The starting design is a 124-residue nanobody against a HicB-like antitoxin of toxin-antitoxin system domain-containing protein. Its CDR1, CDR2 and framework face sit on a target helix, while CDR3 runs along a strand to an acidic loop. All structures and binding effects here are computed, not measured.

Target: MRLVITMYPDDEDGGWVVECPAIPGCISEGDTKEEALENIQEAIVLCLDVRRAKGMPLIVETYEIEVAA

Starting design: EVQLVESGGGLVQPGGSLTLSCAASGFISSDSFMAWYRQAPGKKRELVAGIVDEDNIIYMDSVKGRFTISRDNAKNSVYLQMNSLRAEDTAVYYCATEYKYDRSSRYNILRPLWGQGTLVTVSS

Predicted complex (target, then binder):
């Protein structure tokens, strides 16, 4: 399974915050980008297993939209 | 900080049974996911069974009907009853729970919390 993740620096605590938008609440962190990528993979696996246990859809739908910017 | 401690692993013959226990050293929400994962040498770690409550339980296909996961919230514990054990069940078994914490009060960070593992060996 391939999933999009987003990552940004944590200006207050340092390091990186990483999220998986297709899985609500799936947020992790790392001191380096590499650590954050490893941690979000582990968090994703856990979130998917939680969703399977609850009988929920594994991921939410995502869409691309065009905006004037 | 919550710690998970597994016990109950050991050497058993094929067809035998073991009960694994995992005790948390602190508060675990009664609706948190708790699970057993396992990892055999040279293989990826895989989910064996997971539980939120009596109505929300998952098993991997190869253990259905042989393994039973249960949870005792009063004891902060999760159990795995393993029956009809086979050689392919040989692995280190890890207890895990979803662990969420606030980072700077802006968002909840999700990390799995893992125990140290307990070895189960099924050999004749």
């Amino acid at each position: 399974m391939r999933l999009v993740i987003t990552m940004y620096p944590d200006d207050e605590d340092g390091g990186w915050v990483v999220e998986c938008p297709a899985i609500p609440g799936c947020i992790s962190e790392g001191d380096t980008k590499e650590e954050a990528l490893e941690n979000i993979q582990e968090a994703i696996v856990l979130c998917l297993d939680v969703r399977r246990a609850k009988g929920m859809p594994l991921i939410v739908e995502t869409y691309e939209i065009e905006v004037a910017a | 900080e919550v710690q998970l401690v597994e016990s109950g692993g050991g050497l058993v013959q094929p067809g035998g049974s073991l009960t694994l226990s995992c005790a948390a050293s602190g508060f675990i929400s009664s609706d948190s996911f708790m699970a057993w994962y396992r990892q055999a040498p040279g293989k990826k770690r895989e989910l064996v069974a997971g539980i939120v409550d009596e109505d929300n339980i998952i098993y991997m296909d190869s253990v259905k009907g042989r393994f039973t996961i249960s949870r005792d919230n009063a004891k902060n514990s999760v159990y795995l009853q393993m029956n009809s054990l086979r050689a392919e069940d040989t692995a280190v078994y890890y207890c895990a729970t979803e662990y969420k914490y606030d980072r700077s009060s802006r968002y909840n960070i999700l990390r799995p919390l893992w125990g140290q593992g307990t070895l189960v060996t099924v050999s004749s």

Numbering is sequential along each chain and follows no antibody scheme. Binder F33, V52, N56 and I58 cover the helix between target L46 and K54. Binder L110 pairs its backbone with target I27, and binder R103, R106 and R111 form salt bridges among target D10, D13, E12 and E29. Each mutant is made from and compared with the reference, the best design so far.

E98L with L110N is expected to leave binding about as it is. L98 extends its position's packing from target L46 to A43 and C47. N110 gives up packing on target C47, but keeps the backbone pairing and adds hydrogen bonds to G25, I27 and S28. Binder F33 loses some helix contact, so gains and losses may cancel. Neither substitution is kept.

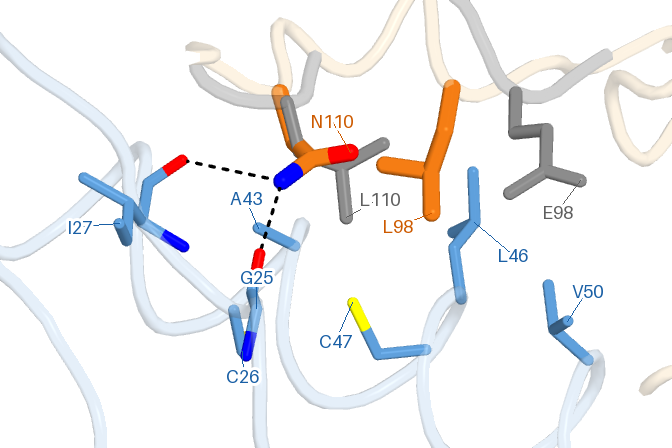
E98L and L110N near target G25, I27, A43, L46 and C47, with old side chains gray, new ones orange and target residues blue. Each close-up shows one of several predicted models, with close polar atoms joined by dashes; only those that persist from model to model count as bonds in the text.

Once N56D is introduced, the predicted interaction weakens. N56 rests against target K54, whereas the mutant cannot be placed reliably on the target. An aspartate beside a lysine might seem favorable, and the contacts do not explain the loss.

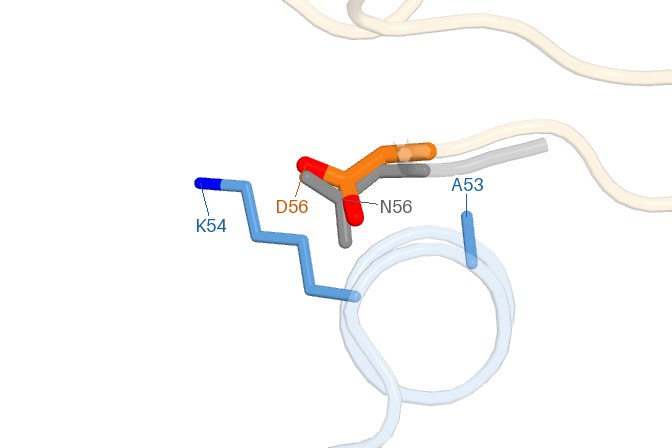
N56D beside target A53 and K54.

Y101S makes computed binding little different. Serine loses the tyrosine's hydrogen bond to target E29, and binder R103 loses its salt bridges to target D10 and D13. These polar links appear dispensable, and the starting design remains the reference.

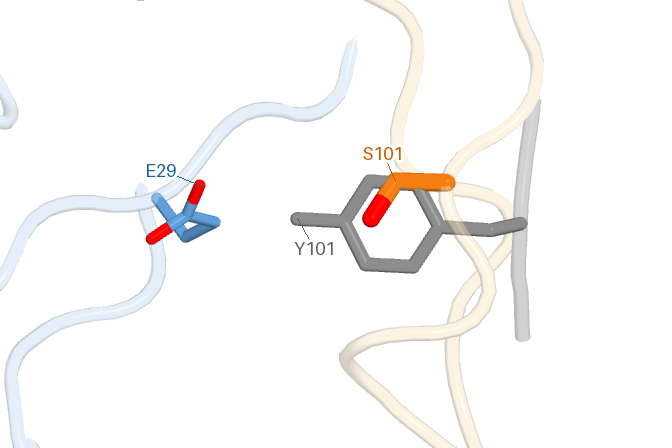
Y101S beside target E29.

R103E is expected to weaken binding. The arginine bridges target D10, D13 and E29 and hydrogen-bonds to the G14 backbone; with glutamate, no dependable binding arrangement emerges. A negative charge among these carboxylates is probably repelled.

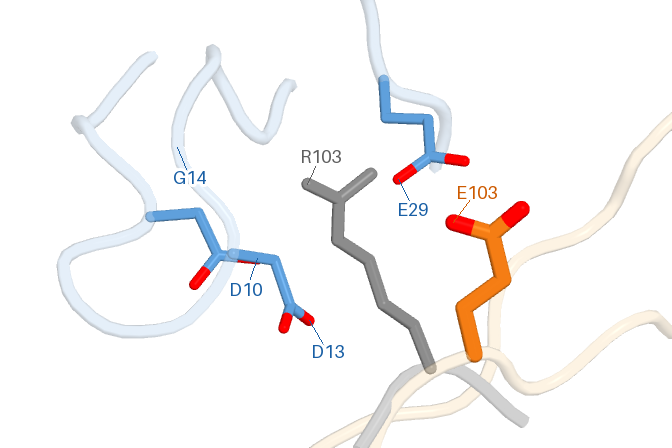
R103E among target D10, D13, G14 and E29.

Once V52I and L110F are introduced, the modelled interaction persists largely unaltered. I52 meets target K54 as valine does. F110 keeps the backbone pairing and spreads from target C47 onto A43 and L46, but binder N56 and E98 lose their packing. The added bulk seems only to redistribute contact, and the pair is set aside.

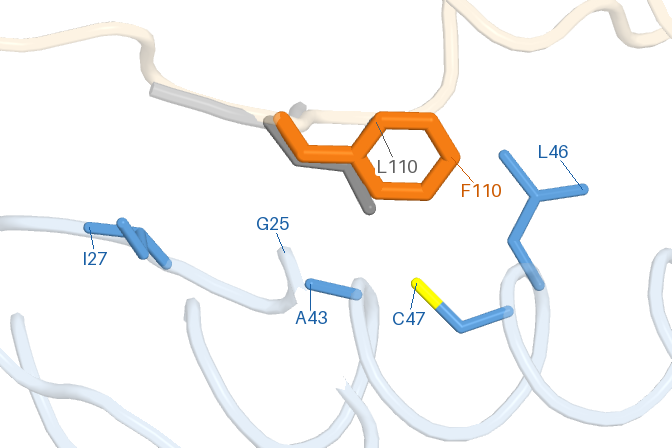
L110F near target I27, A43, L46 and C47.

R106Y with Y107L makes no real difference to predicted binding. Position 106 trades salt bridges with target D10 and E12 for packing against Y8, D10 and V17. Position 107 leaves target V17 and only grazes I27. The new tyrosine may be standing in for the old one.

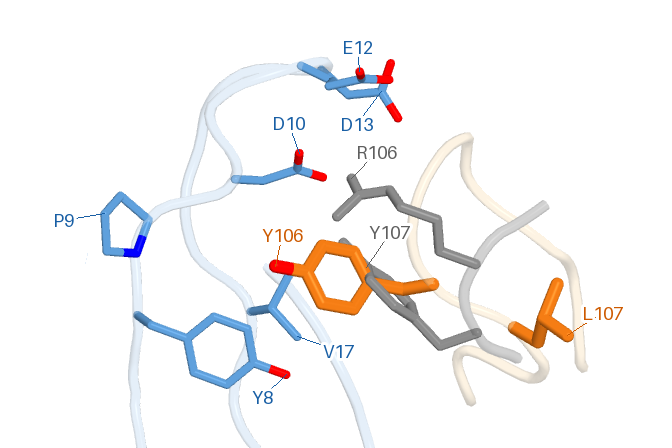
R106Y and Y107L near target Y8, D10, E12 and V17.

R111Y is expected to leave binding much the same. The salt bridge to target E29 disappears, and the tyrosine merely brushes target L46. That bridge seems to contribute little, as is common when water competes for charged groups.

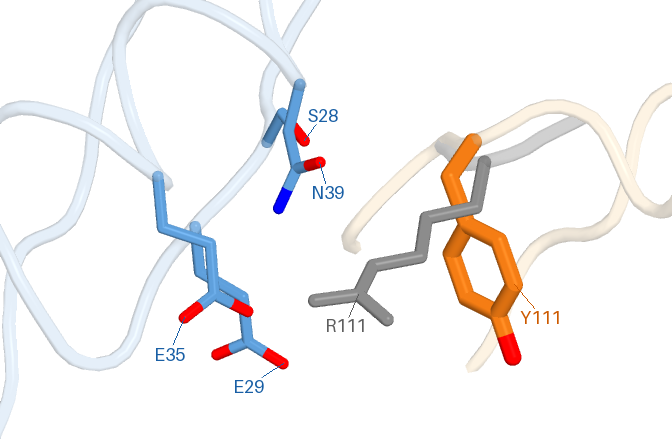
R111Y near target S28, E29, E35 and N39.

With F33Y and S104Y in place, the computed interaction holds steady. Y33 covers the same target residues as phenylalanine: L46, D49, V50 and A53. Y104 leans on target D13 instead of hydrogen-bonding to it, and the D13 salt bridge passes from binder R103 to R106. These look like even exchanges, and the reference is still the starting design.

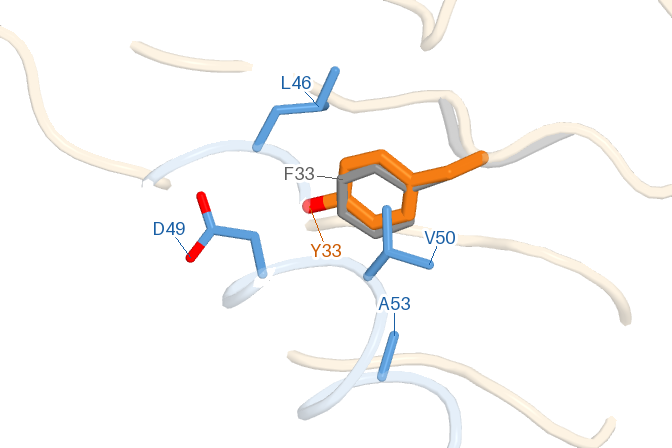
F33Y against target L46, D49, V50 and A53.

I109V makes predicted binding stronger. Valine stays on target S28 and E29 but no longer reaches I27, and binder R103 lets go of target D13. A smaller side chain that still favors strand geometry may fit more easily, though the contacts alone do not explain the gain. This mutant becomes the reference.

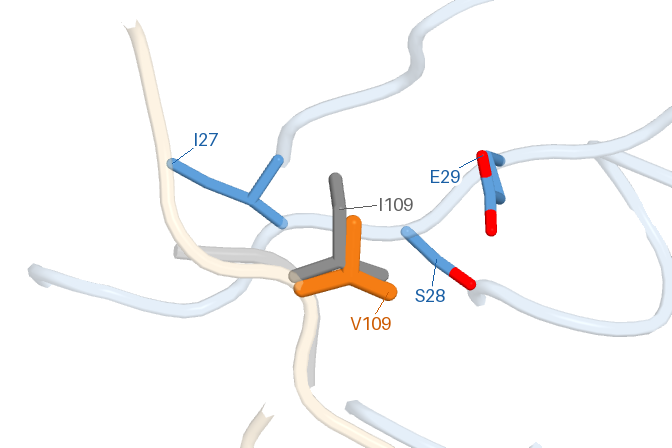
I109V along target I27, S28 and E29.

I58W is expected to leave binding essentially unchanged. Tryptophan lies against target R52 and A53 just as isoleucine does, so there seems to be room for the ring but no new partner for it. I58 stays.

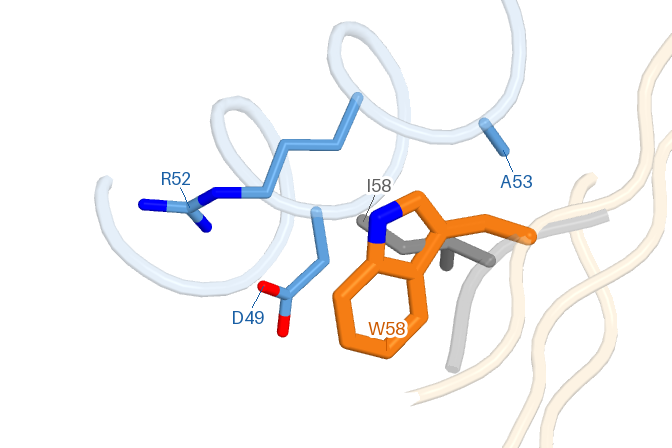
I58W beside target D49, R52 and A53.

Once R106K and L110G are introduced, the modelled interaction weakens. Lysine fails to hold the arginine's salt bridges to target D10 and E12, and binder Y107 loses a hydrogen bond to D10. Glycine keeps the backbone pairing but removes the packing on target L46 that L110 makes in this reference. Either loss could be responsible, as could glycine's flexibility.

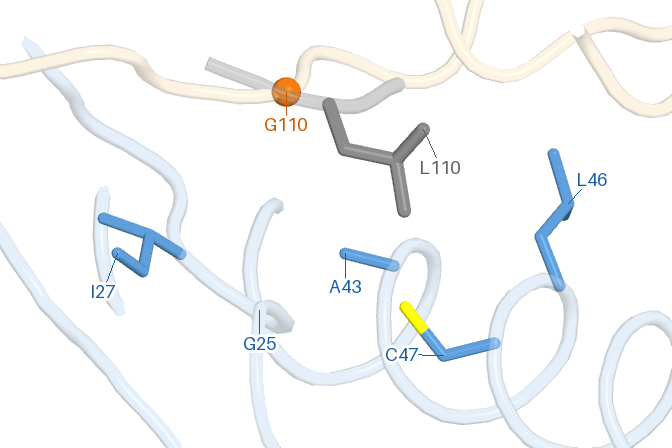
L110G near target I27, A43, L46 and C47.

I58M with L110F makes computed binding far weaker. In the reference, I58 touches target R52 and A53, and L110 engages target I27 and L46; the mutant has no trustworthy placement. Since L110F is tolerated alongside V52I, methionine is a suspect, but the background differs and the combination itself may be at fault.

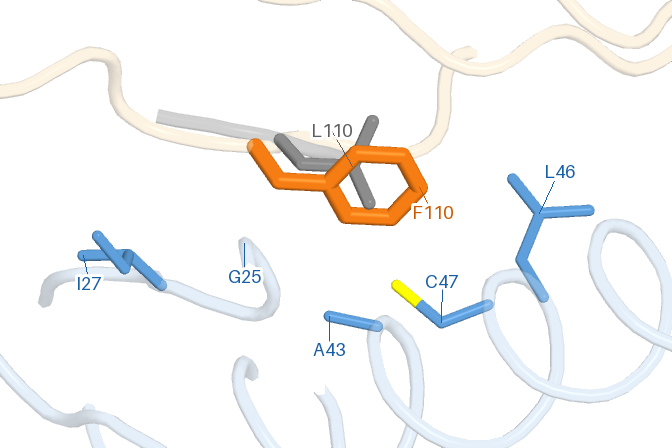
L110F amid target G25, I27, A43, L46 and C47.

P112A is expected to improve binding. Alanine keeps the proline's contacts with target E42 and L46, and the changes appear elsewhere. Binder S104 and S105 gain backbone hydrogen bonds to target D13 and E12, respectively, while binder F33 loses target L46 and A53 and binder R106 loses its bridge to D10. Removing the proline ring may let CDR3 settle better against the acidic loop. P112A joins I109V in the reference.

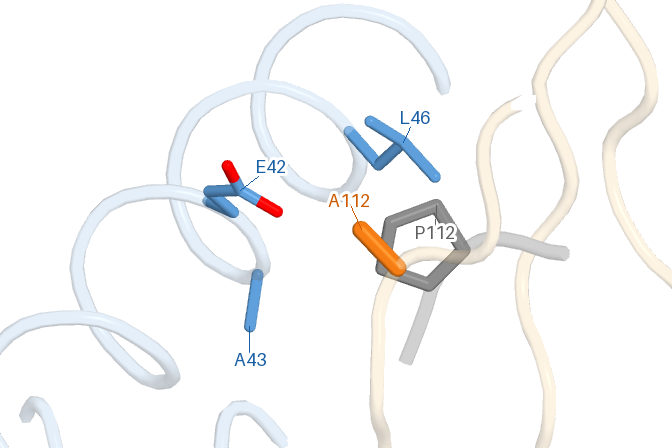
P112A beside target E42, A43 and L46.

Once F33R and I58L are introduced, the predicted interaction weakens sharply. F33 sits on target D49 and V50, and I58 on target R52 and A53, but the mutant's position on the target is uncertain. Arginine may suit this partly nonpolar surface poorly despite the nearby aspartate, or leucine's different branching may spoil the fit. Neither substitution is tested alone.

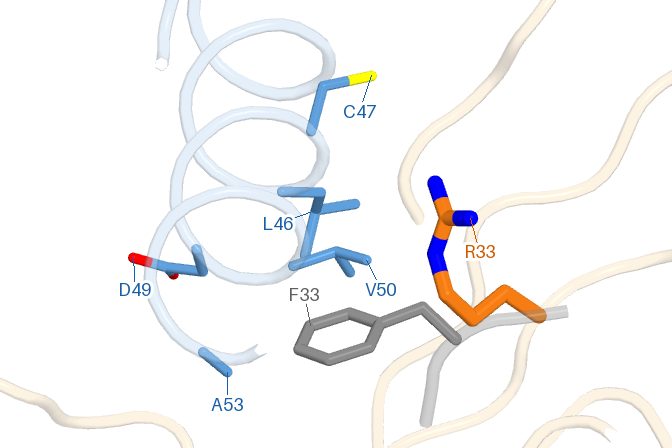
F33R near target L46, D49, V50 and A53.

E98L with R103Y makes modelled binding stronger. In place of a glutamate against target L46 and V50, leucine nestles against A43, L46 and C47, plausibly avoiding the cost of burying a charge. Y103 replaces salt bridges to target D10 and E29 with packing across D10, D13, V17 and E29, and binder R106 regains its bridge to D10. E98L brings no net gain in the earlier pairing with L110N, but that does not isolate either substitution. Both enter the reference.

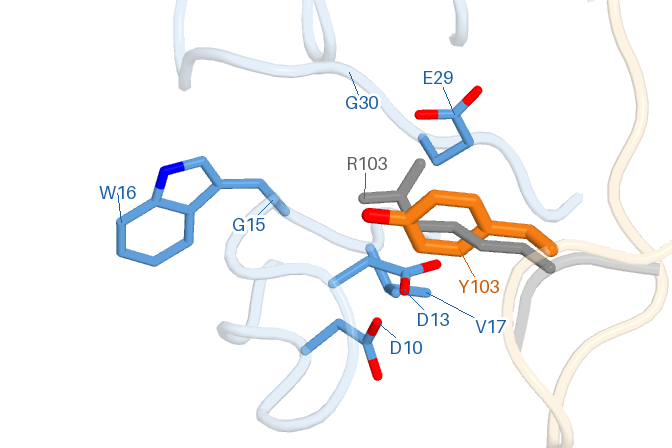
R103Y among target D10, D13, V17 and E29.

V109W is expected to weaken binding. Valine here touches target I27 and S28; tryptophan also reaches V17 and E29, and binder R106 and Y107 gain polar contacts. However, binder Y103 comes away from target D10, V17 and E29, suggesting that the large ring crowds it out. V109 stays.

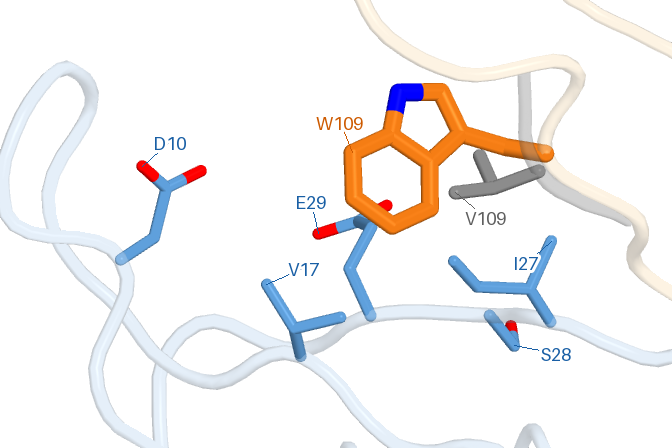
V109W near target D10, V17, I27, S28 and E29.

The best design carries E98L, R103Y, I109V and P112A. It is predicted to bind far better than the starting design, with a confidently modelled interface.

Final design: EVQLVESGGGLVQPGGSLTLSCAASGFISSDSFMAWYRQAPGKKRELVAGIVDEDNIIYMDSVKGRFTISRDNAKNSVYLQMNSLRAEDTAVYYCATLYKYDYSSRYNVLRALWGQGTLVTVSS

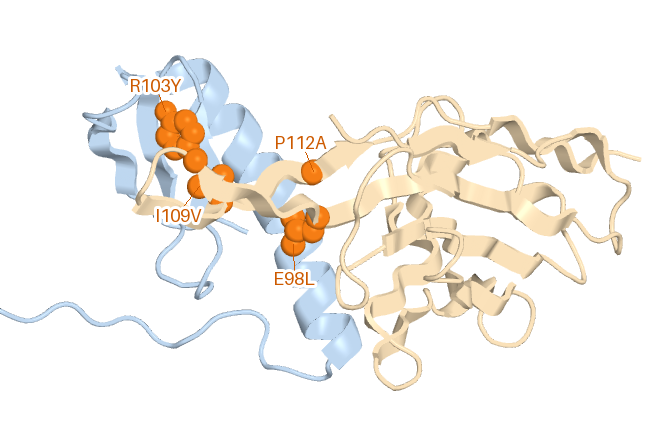
The whole final complex, with the target pale blue, the binder pale orange and the side chains that differ from the start as orange spheres.

On the target helix, the predictions favor a largely nonpolar binder surface: L98 against target A43, L46 and C47, an aromatic residue at 33 over D49 and V50, and isoleucine or tryptophan at 58 beside R52 and A53. Binder Y37 and W114 add hydrogen bonds to target D49 and E42. Along the strand, they favor a compact valine at binder 109 and backbone pairing between binder 110 and target I27, with alanine preferred to proline at nearby binder 112. At the acidic loop, the favored arrangement has binder Y103, tested only together with L98, packing broadly while S104 and S105 supply hydrogen bonds and R106 a salt bridge. Binder positions 101 and 111 appear more forgiving.

The predictions argue against acidic side chains at binder 56 or 103 and tryptophan at 109. They also disfavor the pairs R106K with L110G, I58M with L110F, and F33R with I58L. Extra contacts alone are a poor guide to predicted binding here, since a larger side chain can gain them at its neighbors' expense.